Q: An arginine sits on a helix of the target, a DUF4259 domain-containing protein from Blastopirellula, in a site otherwise rich in acidic residues. The binder is a nanobody, and both chains are numbered sequentially rather than by an antibody scheme.

The target sequence: MGTFGTGVFDNDGALDFVCEMVSQLTDKINTCFEDGSADLEEEGDAVLLPAVAVISLLAKNCHAAPPDLEVIYSWRERFLAIYDQQIDDLDPEPAYKAERRQVVEATFEDLVTLAKMFAEE

The starting nanobody: QVQLAETGGGLVQPGGARTLSCAASESLDNINRMGWYRQAPGKPRELVAEINRKGRTLYGDSLKGRFTISRDNAANTVNLQMNNLAPEDTALYYCNAEVKRSGRYKVYWGQGTQVTVSS

Structure prediction before any mutation:
């Protein structure tokens, strides 16, 4: 177990802690897809998408390695399919629908960018 | 490492039907989900369908209900029934699988099988 700096996360123990948090969030995201709670009326907006964003915060600010790129790409394609198929059932304003889709895309793209940076290390 | 083998591709006439099959090297009970993606020349790879261990399905937005994914646990395969095929369905079709190993999720891909819709 090593220490490599003075920051709160600059040791192997702290990295193990935050990597376990990423693992738990990843399990939560995958459970949402598995049990159908990724639907927009269920936990898609309230849990799945925020969990993706929190993983990005942990990667960016806490040195936590994100999931593999192929996992994140799969999440993006699957959630966008859910979004595109279900958003109109919520009767949204057209501007909200378009702007929210861009937020969804950016949320996944932020994590993709971080995962690529970690893969280059 | 999960190995995936796609079969069932080929040339088909517009309006025709075709079934793709993906055989996995591990029991489907040990695979969290399997799915089909496709990639046409010059286009990004897109989701066609997926099915998880519980039988829950998700379909890509562009399919208009023409495709059906199913599991065959006895054959250890996931099958994609494609009906009313059109030239826009011409693509290389890839099977993928997601498993959890040692606390991490991994995605594996087959080599793909070509479906070509032409008169």
């Amino acid at each position: 177990m090593g220490t490599f700096g003075t920051g709160v996360f600059d040791n192997d123990g702290a990295l193990d802690f935050v990597c376990e948090m990423v693992s738990q969030l990843t399990d939560k995201i995958n459970t949402c897809f598995e049990d159908g709670s990724a639907d927009l009326e269920e936990e898609g907006d309230a849990v799945l998408l925020p969990a993706v964003a929190v993983i990005s915060l942990l990667a960016k600010n806490c040195h936590a390695a994100p999931p593999d790129l192929e996992v994140i790409y799969s999440w993006r394609e699957r959630f966008l399919a859910i979004y595109d198929q279900q958003i109109d059932d919520l009767d949204p304003e057209p501007a909200y629908k378009a702007e929210r889709r861009q937020v969804v895309e950016a949320t996944f793209e932020d994590l993709v960018t971080l995962a690529k940076m970690f893969a280059e290390e | 490492q999960v190995q995936l083998a796609e079969t069932g591709g080929g040339l088909v006439q517009p309006g025709g039907a075709r079934t793709l099959s993906c055989a996995a090297s591990e029991s489907l009970d040990n695979i969290n989900r399997m799915g089909w993606y496709r990639q046409a020349p010059g286009k990004p790879r897109e989701l066609v369908a997926e099915i998880n261990r519980k039988g829950r399905t998700l379909y890509g937005d562009s399919l208009k209900g023409r495709f059906t994914i199913s599991r065959d646990n006895a054959a250890n395969t996931v099958n994609l029934q494609m009906n009313n095929l059109a030239p826009e369905d011409t693509a290389l079709y890839y099977c993928n699988a997601e498993v959890k190993r040692s606390g991490r999720y991994k995605v594996y891909w087959g080599q793909g099988t070509q479906v070509t819709v032409s008169s």

Where do the structures and outcomes come from?

A: All are computed predictions, not measurements. Each variant is built on the best design so far and compared with it.

Q: The nanobody's Y105, in CDR3, lies against the target's T26, D27 and N30 and hydrogen-bonds to D27. Does it bind better with Y105S?

A: No, it is predicted to be far worse, with no reliable placement on the target. Serine keeps a hydroxyl but probably cannot reach across the space the ring fills.

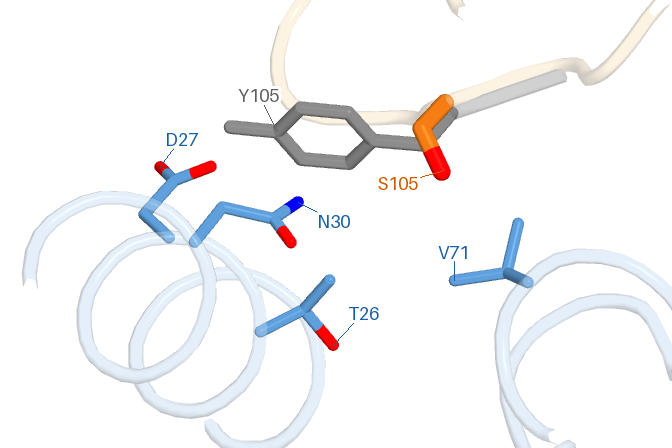
Y105S laid onto the earlier pose near T26, D27, N30 and V71, with the old side chain gray, the new one orange and target residues blue. Dashes in these pictures mark polar contacts in a single prediction; the text goes by what most predictions agree on, which may be fewer bonds.

Q: Would you keep or drop Y105H, which puts another ring in the same spot?

A: Drop it; predicted binding suffers badly, and the pose is again uncertain. A smaller, more polar ring apparently cannot replace tyrosine's breadth and reach.

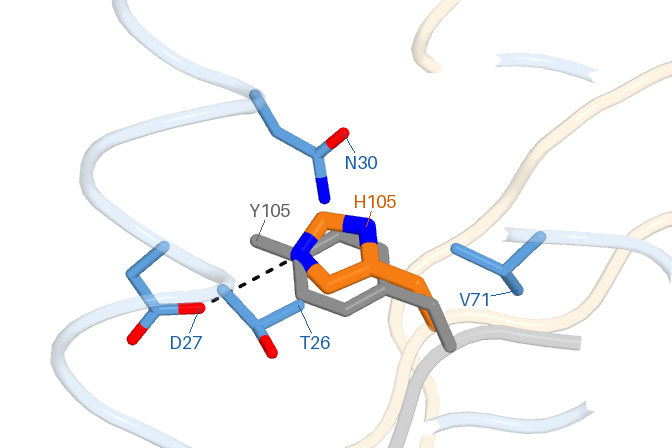
Y105H beside the target's T26, D27, N30 and V71.

Q: R33, in CDR1, hydrogen-bonds to the target's S74 and presses against its arginine, R78. R104, in CDR3, bonds to the target's P66 backbone and pairs with D68. Evaluate R33A with R104E: better, worse or equivalent?

A: A better predicted binder, so both carry forward. A33 only grazes R78, and E104 has no lasting contact. The nanobody's L47, L58 and D61 gain contacts with the target's E77, A81 and D84, respectively. Relieving repulsion with R78 may help, but neither change is tested alone.

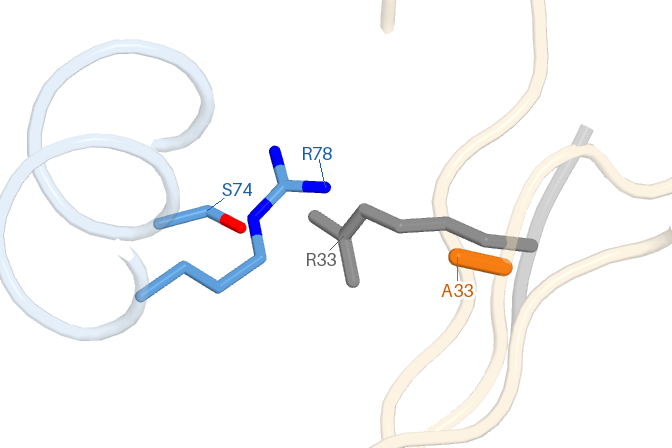
R33A with the target's S74 and R78.

Q: N52, in CDR2, hydrogen-bonds to the backbone of the target's E34. True or false: with N52T, the nanobody binds less well than the best design so far.

A: False; it is predicted to bind better, and T52 stays. Threonine rests against E34, while the nanobody's D61 loses its packing with D84. The compact, branched side chain may fit more snugly.

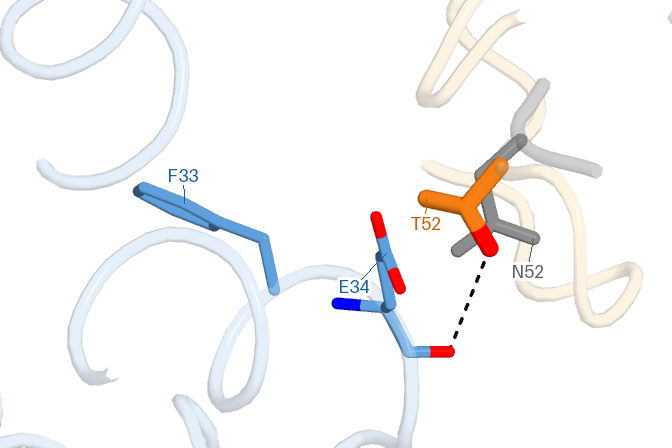
N52T with the target's F33 and E34.

Q: R56, also in CDR2, touches the target's G36 and forms a salt bridge with D39. True or false: R56V strengthens binding.

A: True, predicted binding improves, and V56 is kept. The salt bridge goes, and valine settles against the target's D35 and G36. A short nonpolar group may suit this loop better than a long, flexible one.

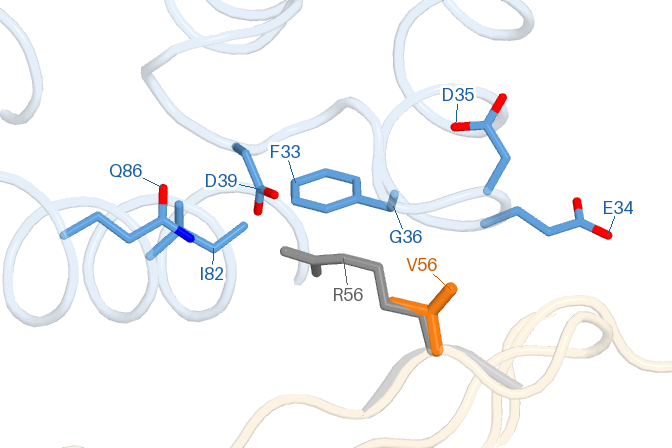
R56V among the target's F33, E34, D35, G36, D39, I82 and Q86.

Q: Y105 now touches the target's V71 as well as T26, D27 and N30. If we swap in Y105V, does the nanobody hold on any differently?

A: Yes, its predicted hold is far weaker, with no dependable pose. Valine offers neither the broad ring nor a hydrogen bond to D27, so hydrophobicity alone seems insufficient.

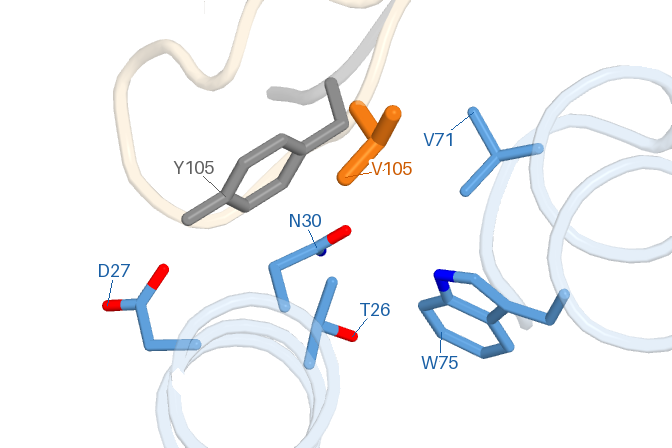
Y105V laid onto the earlier pose near the target's T26, D27, N30, V71 and W75.

Q: In CDR2, L58 nestles against the target's R78, A81 and I82, and the backbone of Y59 bonds to Q85. Is binding better with L58Y and Y59H together?

A: No, the prediction is worse. Y58 keeps R78 and I82 and touches the target's F33, bonding to its backbone, but loses A81. H59 retains the Q85 bond. Tyrosine may be too bulky here, though the two changes cannot be separated.

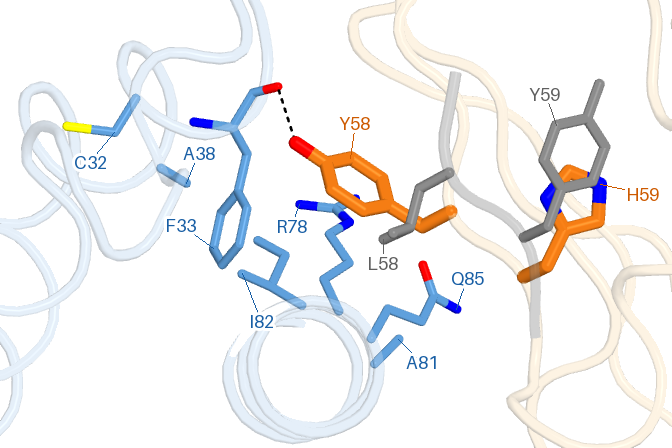
L58Y and Y59H with the target's F33, R78, A81, I82 and Q85.

Q: E50, in CDR2, forms a salt bridge with the target's R78. T52 now both touches E34 and bonds to its backbone. Keep or drop E50D with T52R?

A: Drop it; computed binding suffers greatly. D50 keeps the salt bridge. R52 lies against the target's F33 and E34 but loses the backbone bond and brings positive charge near R78. That repulsion is a plausible cause, though the shorter acid may contribute.

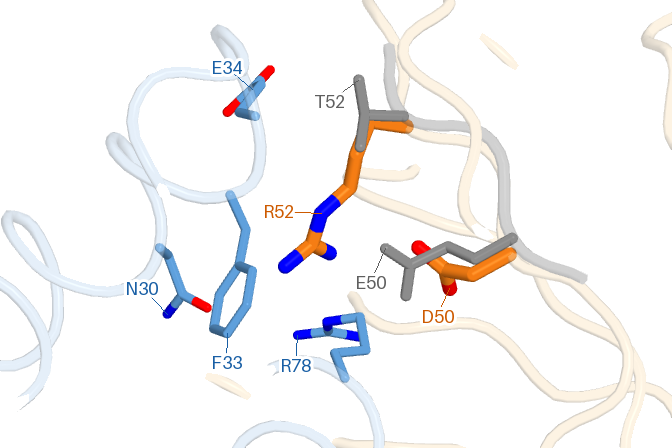
E50D and T52R with the target's N30, F33, E34 and R78.

Q: K100, in CDR3, makes a salt bridge with the target's D27. Is K100L better, worse or equivalent?

A: A far worse predicted binder, with no trustworthy pose. Leucine cannot pair with D27, which suggests this charge helps anchor CDR3.

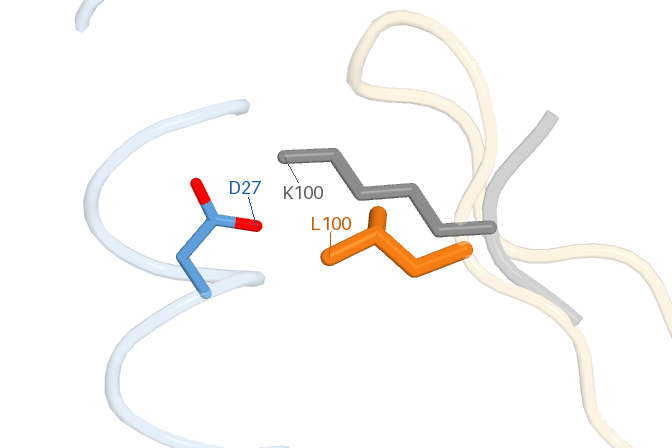
K100L laid onto the earlier pose beside the target's D27.

Q: T52V removes the hydroxyl from the threonine that bonds to the backbone of the target's E34. True or false: it binds less well than the best design so far.

A: True, far less well in the prediction. Valine still touches E34, but the hydrogen bond disappears. The nanobody's R53 also loses its salt bridge to E34, and K54 its contacts with E34 and D35. Since valine and threonine are similar in shape, the hydroxyl probably holds this loop in place.

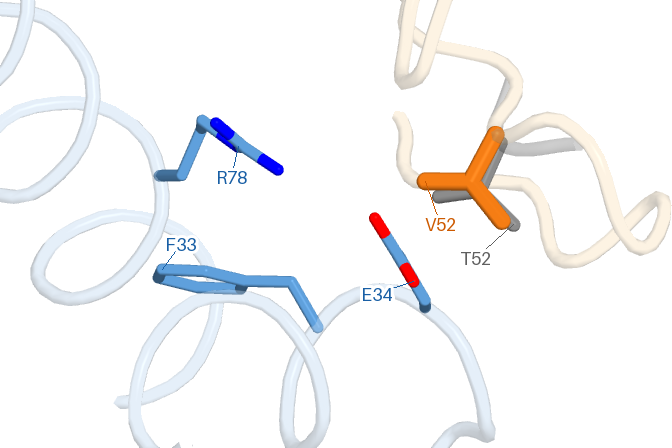
T52V with the target's F33, E34 and R78.

Q: V107, in CDR3, sits against the target's E70 and V71. True or false: V107K strengthens binding.

A: False; predicted binding gets much weaker. Lysine keeps both contacts and hydrogen-bonds to the target's S74, and the nanobody's L47 gains a backbone bond to E77. But the new positive charge lies near R78, which likely outweighs those gains.

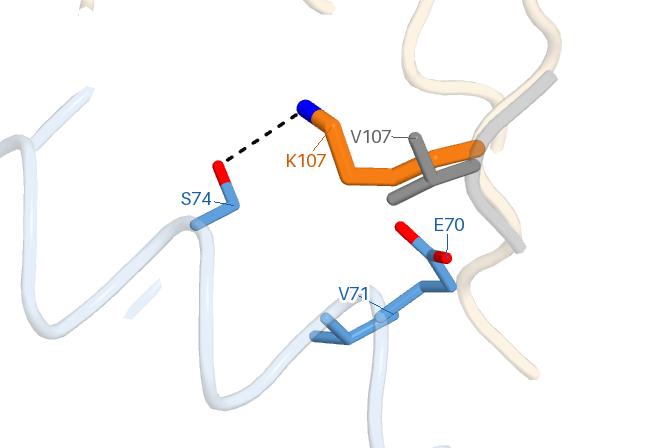
V107K with the target's E70, V71 and S74.

Q: E98, in CDR3, has a salt bridge with the target's R78. Does swapping in E98L alter the hold?

A: Yes, it is predicted to hold on better, and L98 carries forward. Leucine only brushes the target's N30, V71 and R78, so contacts hardly explain the gain. With E50 already pairing with R78, a second acid may not repay the cost of shedding its water.

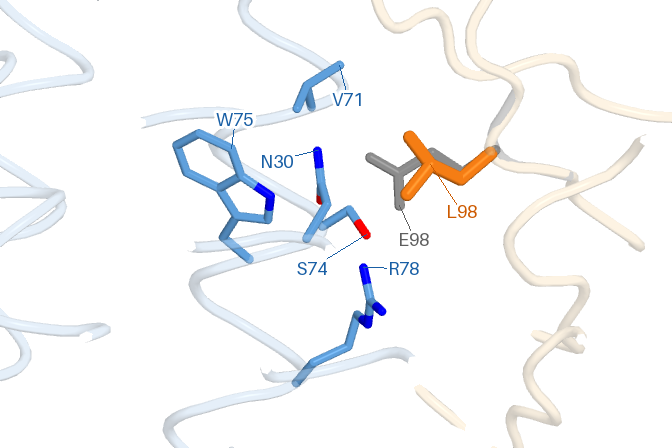
E98L among the target's N30, V71, S74, W75 and R78.

Q: A33 grazes the target's R78, and K106, in CDR3, lightly touches D68 and V71. Does the nanobody bind better with A33E and K106F?

A: No, it is modelled as far worse. E33 bonds to the target's Y73 and pairs with K116 rather than R78, while F106 finds no stable contact. Those new partners suggest the nanobody has shifted, and either change could be responsible.

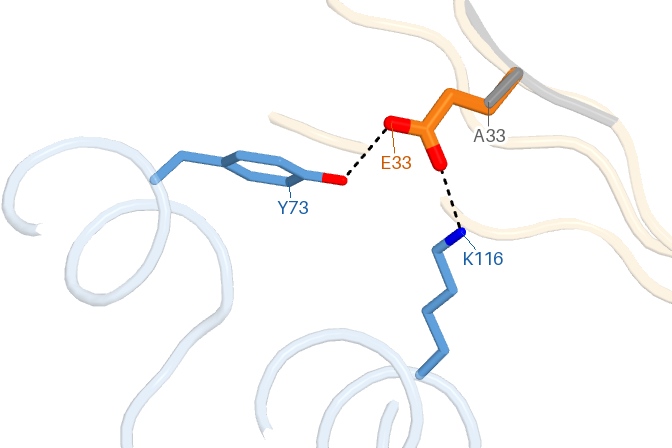
A33E with the target's Y73 and K116, the old binder laid onto the new pose.

Q: Would you keep or drop Y105P, replacing the tyrosine that spans the target's T26, D27, N30 and V71?

A: Drop it; predicted binding falls sharply, and no convincing pose emerges. Like the other replacements, proline probably cannot cover this patch, and it may also distort the loop.

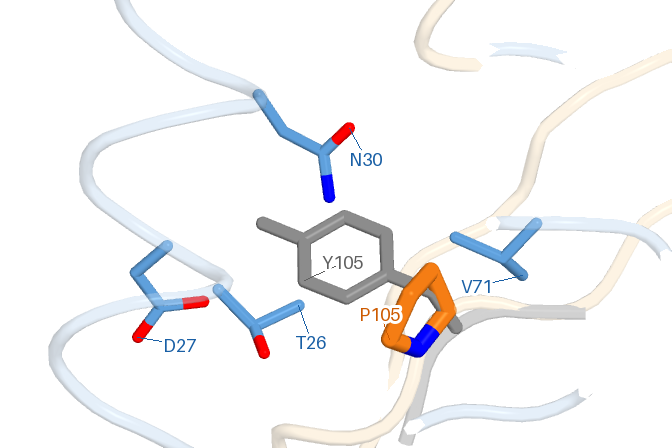
Y105P laid onto the earlier pose near the target's T26, D27, N30 and V71.

Q: G103, in CDR3, just skims the target's S23. How does G103T rate: better, worse or equivalent?

A: About equivalent in the prediction, so glycine stays. T103 makes a backbone hydrogen bond to S23, apparently too peripheral to matter.

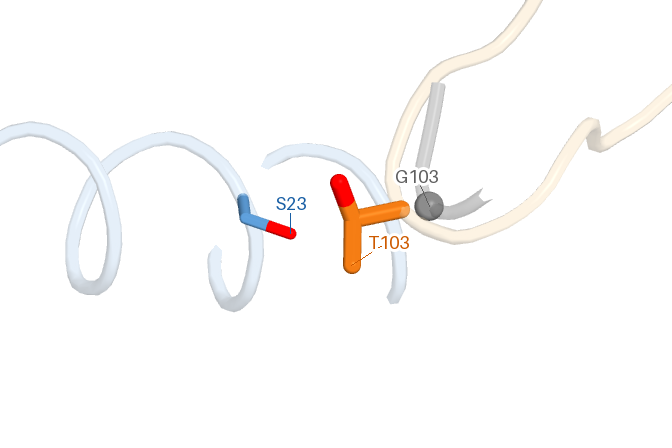
G103T beside the target's S23.

Q: R53, in CDR2, leans on the target's E34 and forms a salt bridge with it. True or false: R53H binds less well than the best design so far.

A: False; it is expected to bind about as well, and R53 stays. Histidine touches and hydrogen-bonds to E34, and the nanobody's N32 gains contact there too, perhaps offsetting the lost salt bridge.

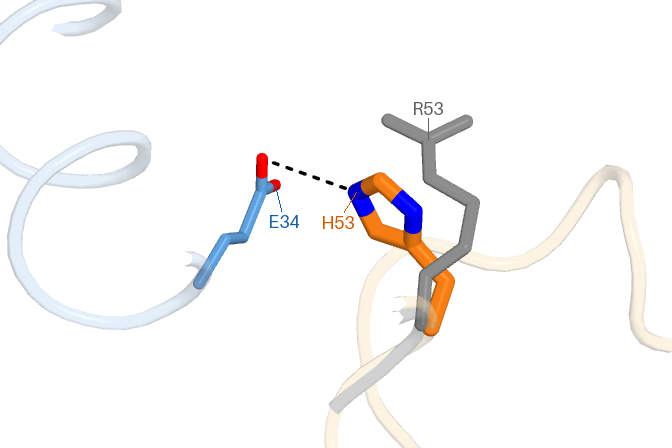
R53H beside the target's E34.

Q: Which design is best overall?

A: The one carrying R33A, N52T, R56V, E98L and R104E. It is predicted to bind far better than the start, with a confidently modelled interface.

Its sequence: QVQLAETGGGLVQPGGARTLSCAASESLDNINAMGWYRQAPGKPRELVAEITRKGVTLYGDSLKGRFTISRDNAANTVNLQMNNLAPEDTALYYCNALVKRSGEYKVYWGQGTQVTVSS

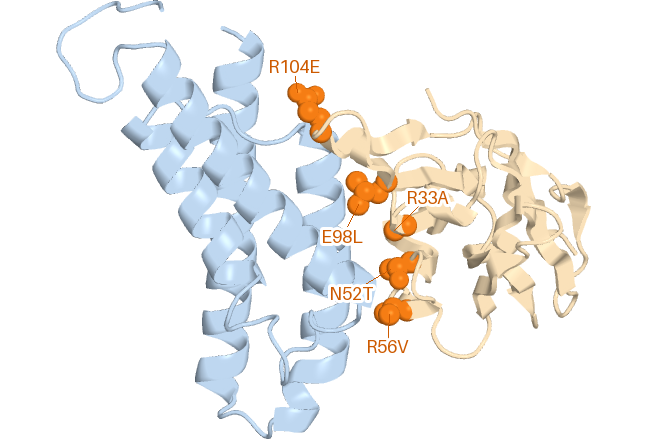
The final complex, with the target pale blue, the nanobody pale orange and the changed side chains as orange spheres.

Q: What does this target want from a binder?

A: The predictions favor tyrosine at nanobody position 105 and lysine at 100, both engaging the target's D27. They favor a small hydrogen-bonding residue at 52 against the target's E34, with arginine or histidine at 53. Modest nonpolar side chains suit 56, 58, 98 and 107. E50 pairs with the target's R78, and the framework's Y37 and W109 meet E77 and E70, though none of these three is tested alone.

The predictions disfavor replacing Y105, removing the charge at 100 or the hydroxyl at 52, and placing positive charge near R78. Extra contacts do not ensure a predicted gain, and some salt bridges, such as those at 56 and 98, are better given up.